# Mutating a nanobody against a Moraxellaceae exonuclease

The target was an exonuclease from Moraxellaceae, possibly just one domain of it, and the binder was a 118-residue nanobody. Every structure and every effect on binding described here was computed, and none was measured.

Target sequence: MNFVTIDVETANSDVGSICQIGLAKYLNGKLIDTYSTLILPQTSFSRQNIEVHGITSSMVKDAPSMYDIYGQILKLGLS

Starting nanobody: QVQLQESGGGLVQAGGSLRLSCAASGTISSSDIMGWYRQAPGKEREFVATILNPTAADYADSVKGRFTISRDNAKNTVYLQMNSLKPEDTAVYYCAVLLITPFSERYWGQGTQVTVSS

This is the structural model for those sequences.
């Protein structure tokens, strides 16, 4: 079975507030490619979300935004 | 797999200090996140401190200015220096690691008891 898995952490309750992303691509059940990174979200961090995952604004200050990595996401999904 | 072993807990008088250590076995990179959480009896586990590198460390408001988190990547070890301890700091302290991998794996230690007497 061929598929890509996506795992994320979010900075707050907004589903678009991604601060960490992990992608894993499978071909015929075998893991063939991966990509993972911290993400600079467009919104602030809530204390509740920090308590769950431990990722803070200072850690993502120099991280790419989702905008910066769209090409890599599409490349994994298309290839 | 990552296994975490905390040490350094104990009984201390209010105003005192303790230093917690957490050694990780297994592969942890300098890009992974290490931290400390605590759980007092009858309460939910709460965030205490987290660290990526020396310029990216953060604390819960209740401990800021009293606690300092640090890590030694060569030893795969995270530390929590706890100064000016209060009875409210009494809890089991848990080490945590968040691996920044495609699977966002999180690991927890067994915990170490810190008891602050008045």
């Amino acid at each position: 079975m061929n598929f890509v898995t996506i795992d994320v952490e979010t900075a707050n309750s907004d589903v678009g507030s991604i601060c960490q992303i992990g992608l894993a691509k499978y071909l015929n059940g075998k893991l063939i490619d991966t990509y993972s990174t911290l993400i600079l979200p467009q919104t602030s961090f809530s204390r509740q979300n920090i308590e769950v995952h431990g990722i803070t604004s200072s850690m993502v200050k120099d991280a790419p935004s989702m905008y910066d990595i769209y090409g890599q996401i599409l490349k994994l999904g298309l290839s | 797999q990552v296994q975490l072993q905390e040490s350094g807990g104990g009984l201390v008088q209010a105003g005192g200090s303790l230093r917690l250590s957490c050694a990780a076995s297994g592969t942890i990179s300098s890009s992974d996140i290490m931290g400390w959480y605590r759980q007092a009896p009858g309460k939910e586990r709460e965030f205490v401190a987290t660290i990526l590198n020396p310029t990216a460390a953060d604390y819960a408001d209740s401990v800021k200015g009293r606690f300092t988190i640090s890590r030694d990547n060569a030893k795969n070890t995270v530390y929590l220096q706890m100064n000016s301890l209060k009875p409210e700091d009494t809890a089991v302290y848990y080490c945590a690691v968040l691996l920044i991998t495609p699977f966002s794996e999180r690991y927890w230690g067994q915990g170490t008891q810190v008891t602050v007497s008045s």

Residues are numbered sequentially along each chain, without an antibody numbering scheme. In the starting model, the nanobody's third binding loop, CDR3, lay against the target's strands. Ile100 hydrogen-bonded through its backbone to target Ser36, Pro102 and Phe103 rested on target Thr34 and Ala24 respectively, and Ser104 hydrogen-bonded to target Gln20. Leu98 and Arg106 reached target Ile55 and His53. CDR1, CDR2 and the framework residues Tyr37 and Phe47 covered the target's helix and loop surface from Ile50 to Met59.

Each design was made from, and compared with, the best one so far, called the parent.

Design 1. With Ser104 mutated to Val and Arg106 to Lys, the binder was predicted to bind far less readily. No reliable pose emerged. Valine lacks the hydroxyl that bonded to target Gln20, and lysine keeps the charge but not the flat guanidinium group of the arginine that lay against target His53. Either CDR3 mutation could have been responsible.

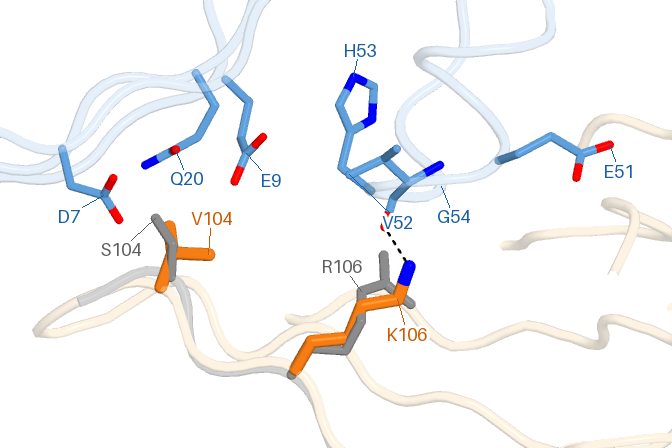
Arg106 to Lys and Ser104 to Val near target Gln20 and His53, with old side chains gray, new ones orange and target residues blue. Dashes in these pictures mark polar contacts in a single prediction; some don't hold up in repeat predictions, and the text doesn't count them.

Design 2. Introducing Asp58 to Ile and Pro102 to Leu sharply lowered predicted binding, and the complex could not be modelled with confidence. Asp58 in CDR2 had touched target Thr56, and Pro102 target Thr34. Proline restricts its backbone, so losing it may have loosened CDR3, although the loss of charge at 58 could also have mattered.

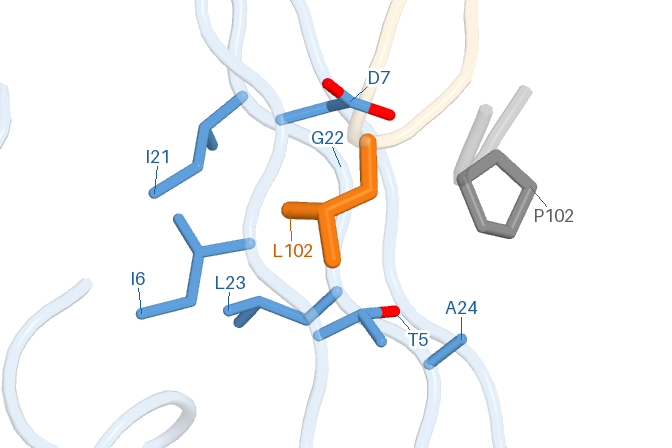
Pro102 to Leu, laid onto the parent's pose, near target Asp7, Gly22 and Ala24.

Design 3. As long as it carried Ile33 to His and Arg106 to His, the binder was expected to fall far short of the parent. Its placement was uncertain. In CDR1, a polar ring replaced an aliphatic side chain suited to the hydrophobic target Ile55 and Met59. At 106, a shorter, mostly neutral residue replaced the arginine beside target His53.

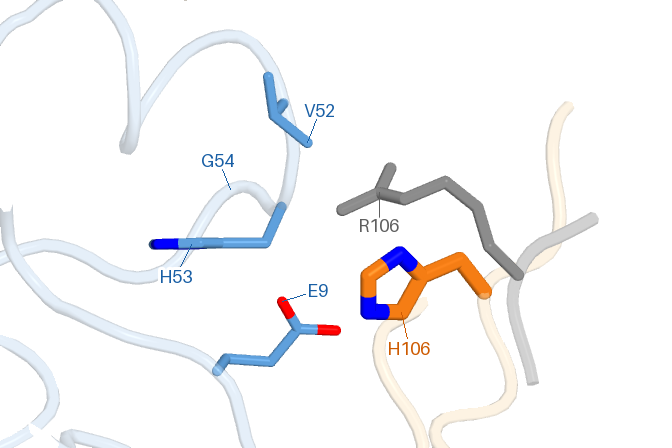
Arg106 to His near target Glu9, Val52 and His53.

Design 4. Bearing only Arg106 to Gln, the binder bound much less strongly in the prediction. Again there was no trustworthy pose. Glutamine is polar, but shorter than arginine and uncharged, so the site by target His53 apparently needed arginine's reach, charge or shape. This sensitivity might also account for designs 1 and 3.

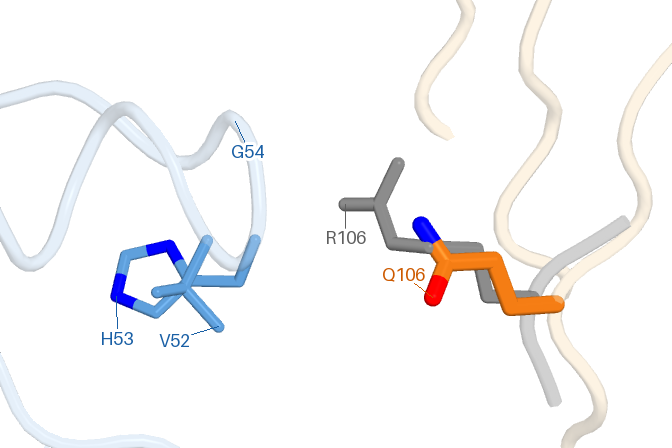
Arg106 to Gln, laid onto the parent's pose, beside target Val52, His53 and Gly54.

Design 5. Given Pro102 to Val and Arg106 to Tyr, the binder was computed to engage the target far less readily. The model found no dependable arrangement. Tyrosine could in principle stack on target His53, but it brought no evident rescue. Since the proline on target Thr34 was also gone, neither mutation could be judged alone.

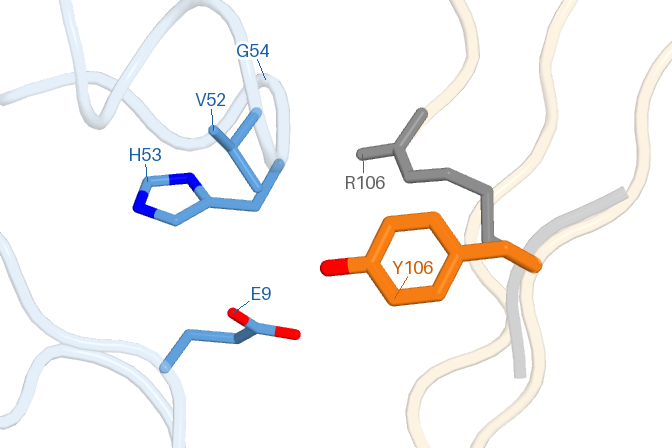
Arg106 to Tyr, laid onto the parent's pose, near target Glu9 and His53.

Design 6. Mutating Ile51 to Phe and Leu98 to Phe greatly reduced predicted binding and left the pose unresolved. Ile51 in CDR2 had only grazed target Met59, while Leu98 had sat against target Ile55. The rigid rings may have crowded the interface or disturbed the nanobody itself.

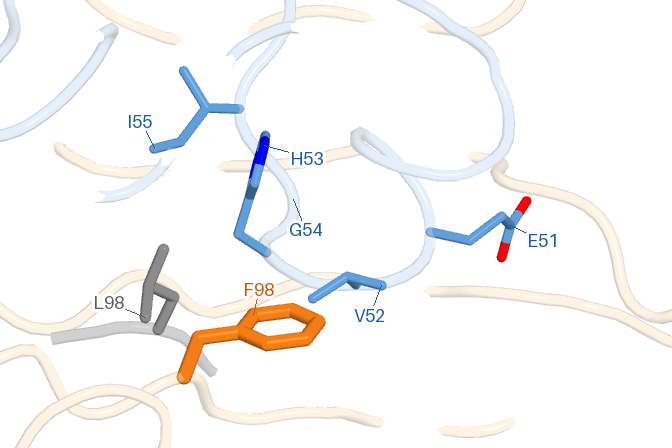
Leu98 to Phe near target His53, Gly54 and Ile55.

Design 7. With Leu98 changed to Met and Phe103 to Ile, the binder was expected to underperform the parent. The flexible methionine kept target Ile55 and also reached target Glu9 and His53, and the backbone of Ser104 gained a hydrogen bond to target Asp7. Ile103, however, left target Ala24 and merely brushed target Asp7. Losing the ring's packing may have outweighed those gains.

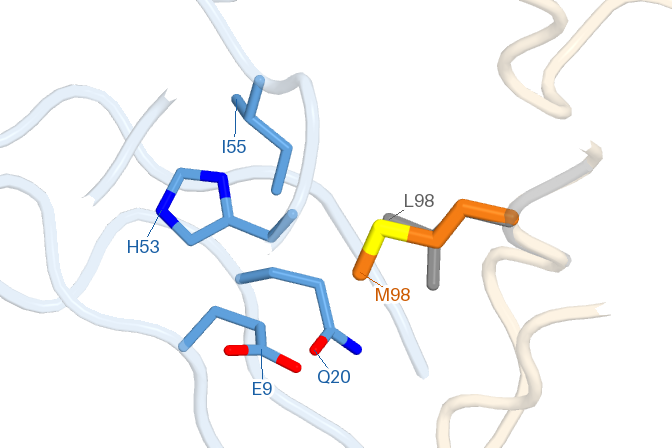
Leu98 to Met among target Glu9, Gln20, His53 and Ile55.

Design 8. Bearing Leu98 to Lys and Ser104 to Thr, the binder was predicted to bind more strongly. Lysine touched the same target residues as methionine had, and added a salt bridge to target Glu9, which suggests that the site suits a long chain with a positive tip. Thr104 packed against target Asp7 and Gln20 in place of serine's hydrogen bond. Elsewhere, Asp58 paired with target Arg47, while some framework packing was lost. The credit could not be divided, and both mutations passed into the new parent.

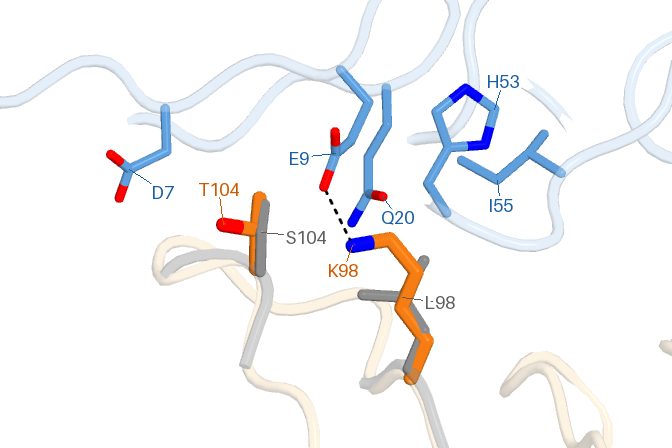
Leu98 to Lys and Ser104 to Thr beside target Asp7, Glu9, Gln20 and Ile55.

Design 9. After Tyr59 was changed to Asn and Thr101 to Gly, the binder took to the target more readily in the model. The mutated residues' own contacts did little to explain this: Asn59 lost the tyrosine's backbone hydrogen bond to target Arg47, and Gly101, like the threonine, only skimmed target Gln20, Gly22 and Ser36. Glycine may have let CDR3 settle against the strands, since Leu99 gained a backbone hydrogen bond to target Gln20. Framework packing on target Ile50 and Glu51 returned, though the Asp58 salt bridge lapsed. This design became the parent.

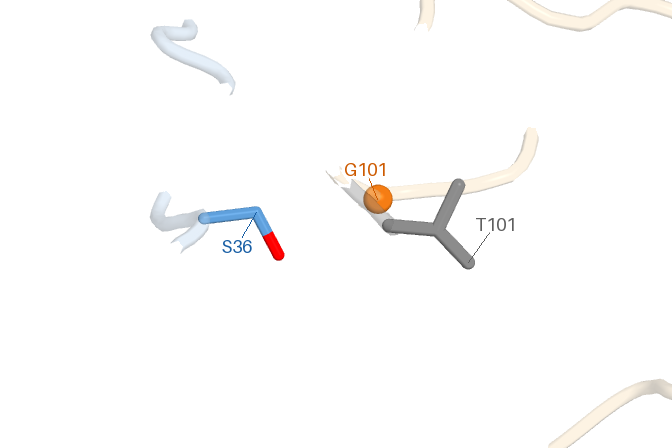
Thr101 to Gly next to target Ser36.

Design 10. Introducing Lys98 to Arg and Phe103 to Ile left predicted binding about the same. Arginine preserved the salt bridge to target Glu9 and the hydrogen bond to target Gln20, and added one to the backbone of target His53. Ile103 again lost hold of target Ala24. A gain at 98 may have offset a loss at 103, or both may have been nearly neutral. The parent was retained.

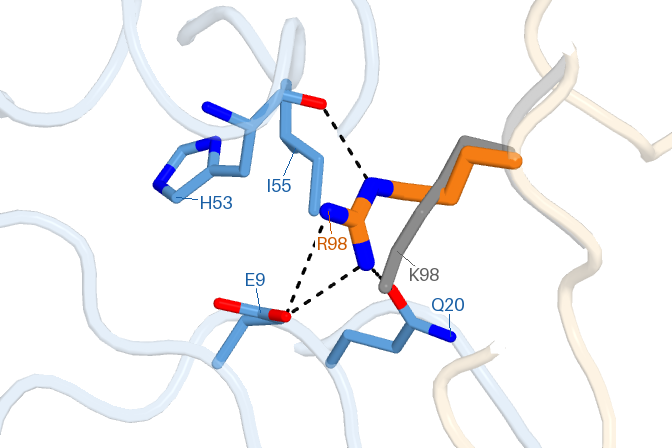
Lys98 to Arg among target Glu9, Gln20, His53 and Ile55.

Design 11. Carrying Gly101 to Asp and Phe103 to Arg, the binder was expected to trail the parent. Asp101 pressed on target Ser36, and Arg103 lay against target Ala24 and Asp7 without forming a salt bridge. Framework packing on target Ile50 and Glu51 was lost. Charges held close to the strands without partners may have cost more in lost hydration than their contacts repaid.

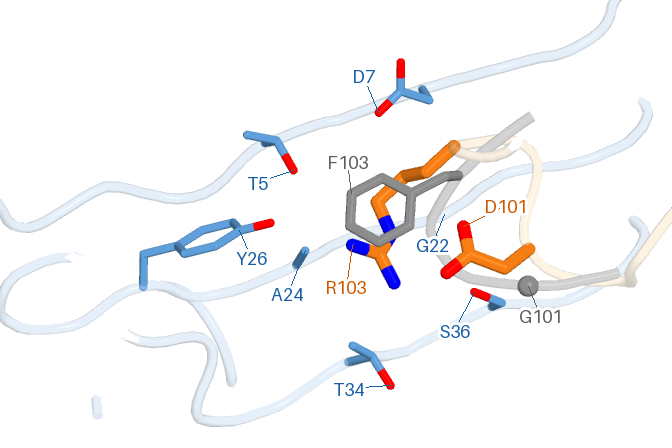
Gly101 to Asp and Phe103 to Arg near target Asp7, Ala24 and Ser36.

Design 12. Bearing Gly101 to Pro and Thr104 to Ser, the binder was computed to bind much less strongly. Pro101 met target Asp7 and Gly22, but Ser104 lost the threonine's backbone hydrogen bond to target Asp7 and most of its packing along target Asp7 to Glu9. The pose shifted, parting Leu99 from its bond to target Gln20 and Leu52 from target Met59. Both a stiffer loop and a smaller side chain at 104 may have contributed.

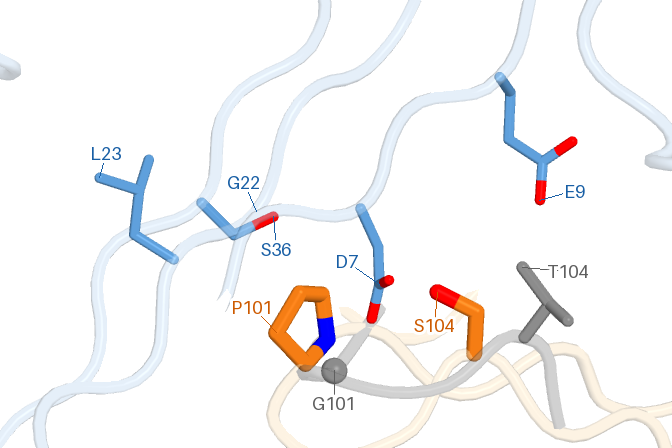
Gly101 to Pro and Thr104 to Ser near target Asp7, Glu9 and Gly22, with the parent laid onto the new pose.

Design 13. With the single mutation Leu52 to Arg, the binder was predicted to bind less readily. This CDR2 residue kept target Met59 and extended to target Leu38, but Leu99 and Ile100 lost their backbone hydrogen bonds to target Gln20 and Ser36. A long, charged side chain between hydrophobic residues seems to have unsettled the neighboring CDR3.

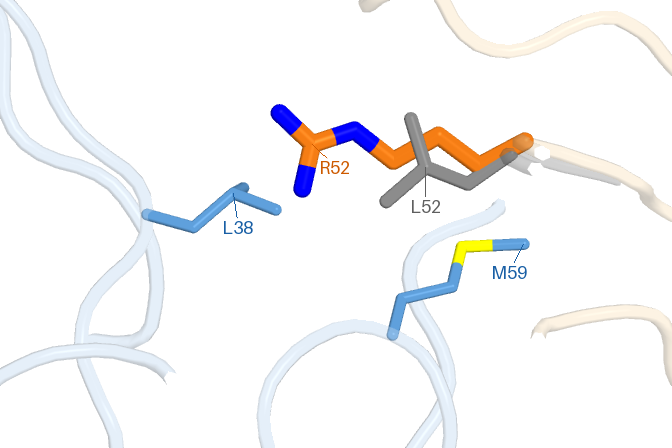
Leu52 to Arg beside target Leu38 and Met59.

Design 14. Introducing Ala56 to Gly and Gly101 to Leu lowered modelled binding. Without its methyl group, CDR2 position 56 gave up target Ser58 and scarcely reached target Met59. Leu101 packed on target Gly22, Leu23, Thr34 and Ser36, yet Ile33 and Leu52 left target Met59 and Leu99 lost its bond to target Gln20. The leucine may have gained its contacts by displacing the rest of the binder.

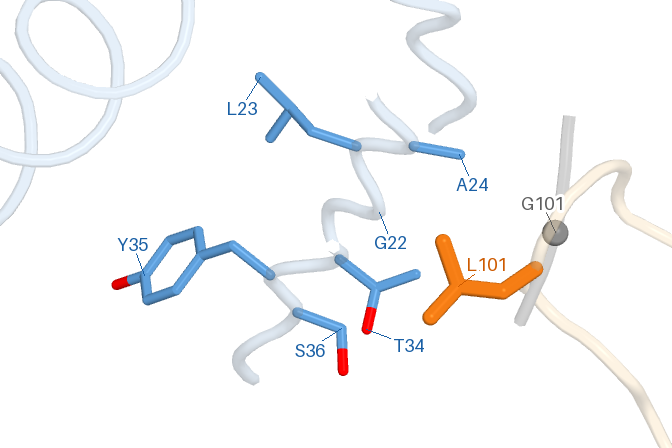
Gly101 to Leu near target Gly22, Leu23, Thr34 and Ser36, with the parent laid onto the new pose.

Design 15. When Ala56 to Tyr and Arg106 to Thr were included, the binder was expected to lag far behind the parent. Tyr56 added packing on target Lys61 and a hydrogen bond to target Asp62. Thr106 made no lasting contact, whereas arginine had touched target His53 and bonded to the backbone of target Val52. Hydrogen bonds from Tyr37, Lys98 and Leu99 also disappeared. Design 4 makes the missing arginine the likelier cause.

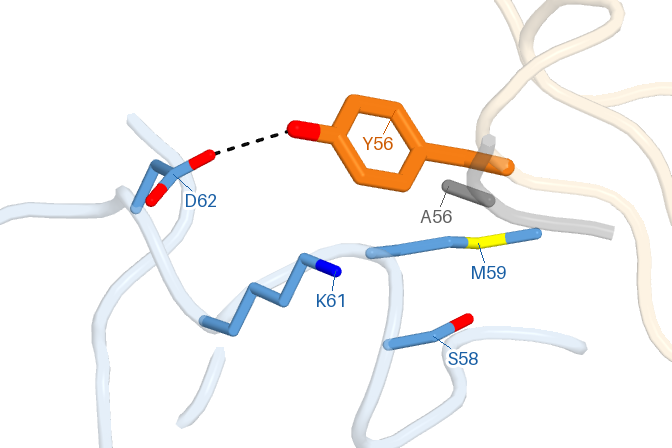
Ala56 to Tyr beside target Ser58, Met59, Lys61 and Asp62.

Design 16. Bearing Gly101 to Pro and Arg106 to Gly, the binder bound far less strongly in the computation. No convincing pose was found. The pair stiffened CDR3 where it crossed the strands and removed the side chain that reached target Val52 and His53. Earlier changes at both positions had accompanied losses, so both may have contributed.

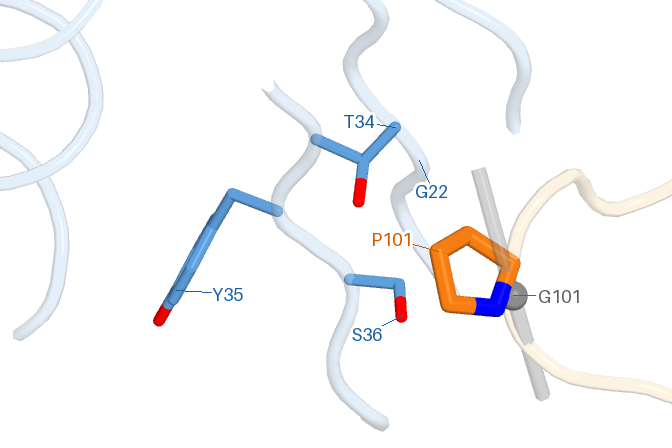
Gly101 to Pro, laid onto the parent's pose, near target Gly22, Thr34 and Ser36.

Design 17. With Thr104 mutated to Ile, the binder was predicted to bind more readily. Isoleucine kept the backbone hydrogen bond to target Asp7 and the packing along target Asp7, Val8 and Glu9, and it also reached target Gln20. It is branched like threonine but larger and nonpolar, so it probably filled this site better. The gain came despite some lost packing by Tyr37, Phe47 and Asp58, and the approach of framework Lys64 to the like-charged target Arg47. This design became the parent.

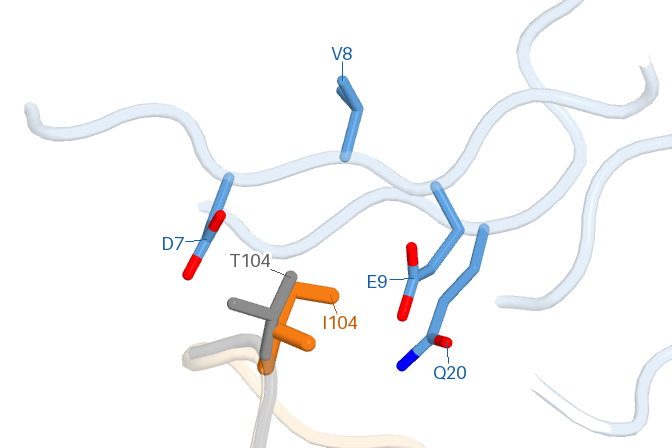
Thr104 to Ile against target Asp7, Val8, Glu9 and Gln20.

Design 18. Introducing Ile33 to Arg and Ile100 to Phe cut predicted binding severely. Arg33 stayed on target Ile55 and Met59 and hydrogen-bonded to target Gln20 and the backbone of target His53. Phe100 lost the isoleucine's backbone bond to target Ser36 and its contact with target Leu38, while Lys98 ceased packing on target Glu9. Arg33 may have competed with Lys98 for space, and the ring may have pulled CDR3 out of position.

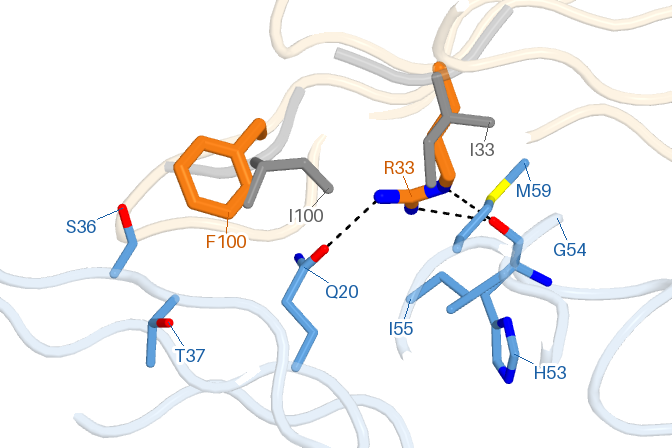
Ile33 to Arg and Ile100 to Phe near target Gln20, Ser36, His53 and Ile55.

Design 19. With Leu99 to Phe and Phe103 to Asp in place, the binder was expected to do worse than the parent. Position 99 kept its hydrogen bond to target Gln20, which depends only on the backbone. Asp103 abandoned target Ala24 and lay at the fringe of target Asp7. Lost hydrophobic packing and a nearby like charge make 103 the more plausible cause, though it was not tested alone.

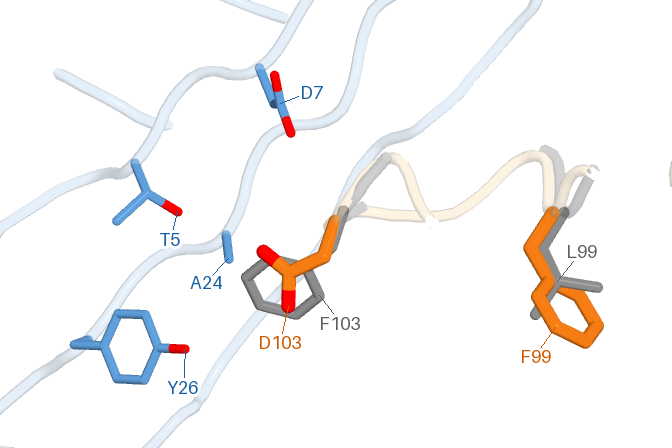
Phe103 to Asp and Leu99 to Phe, with target Thr5, Asp7, Ala24 and Tyr26.

Design 17 was the best overall, with a confidently modelled interface and predicted binding far above that of the start. It combined Tyr59 to Asn, Leu98 to Lys, Thr101 to Gly and Ser104 to Ile, the last reached by way of threonine.

Final nanobody: QVQLQESGGGLVQAGGSLRLSCAASGTISSSDIMGWYRQAPGKEREFVATILNPTAADNADSVKGRFTISRDNAKNTVYLQMNSLKPEDTAVYYCAVKLIGPFIERYWGQGTQVTVSS

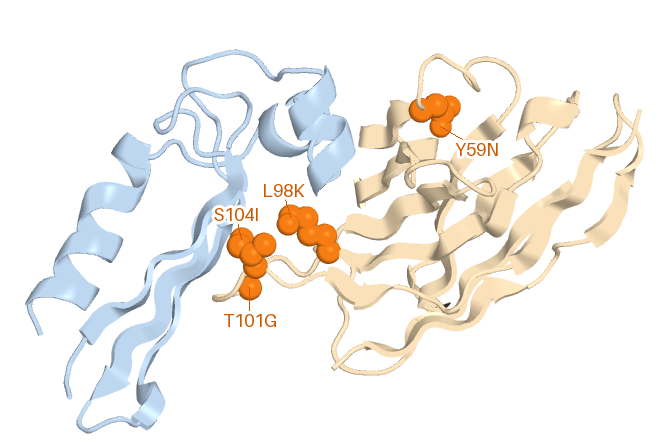
The whole final complex, with the target pale blue, the binder pale orange and the side chains that differ from the start as orange spheres.

For this target, the predictions favor a CDR3 that lies close along the strands, with backbone hydrogen bonds from binder positions 99, 100 and 104 to target Gln20, Ser36 and Asp7. They favor arginine at 106 beside target Val52, and a branched hydrophobic side chain at 104; single mutations support both. They also favor a long, positive side chain at 98 to pair with target Glu9, glycine at 101, and keeping Ile100, Pro102 and Phe103, although these positions were only changed in pairs.

On the helical side, the favored binder covers target Met59 with the modest nonpolar side chains of Ile33, Leu52 and Ala56. Its Tyr37 and Thr50 hydrogen-bond to the backbone of target Glu51 and Gly54, and its Asp58 pairs with target Arg47.

The predictions argue against replacing Arg106 or putting arginine at 52 and, less conclusively, against bulk or rigidity at 101 and charge at 103. Above all, they disfavor side chains that gain local contacts at the expense of CDR3's backbone hydrogen bonds.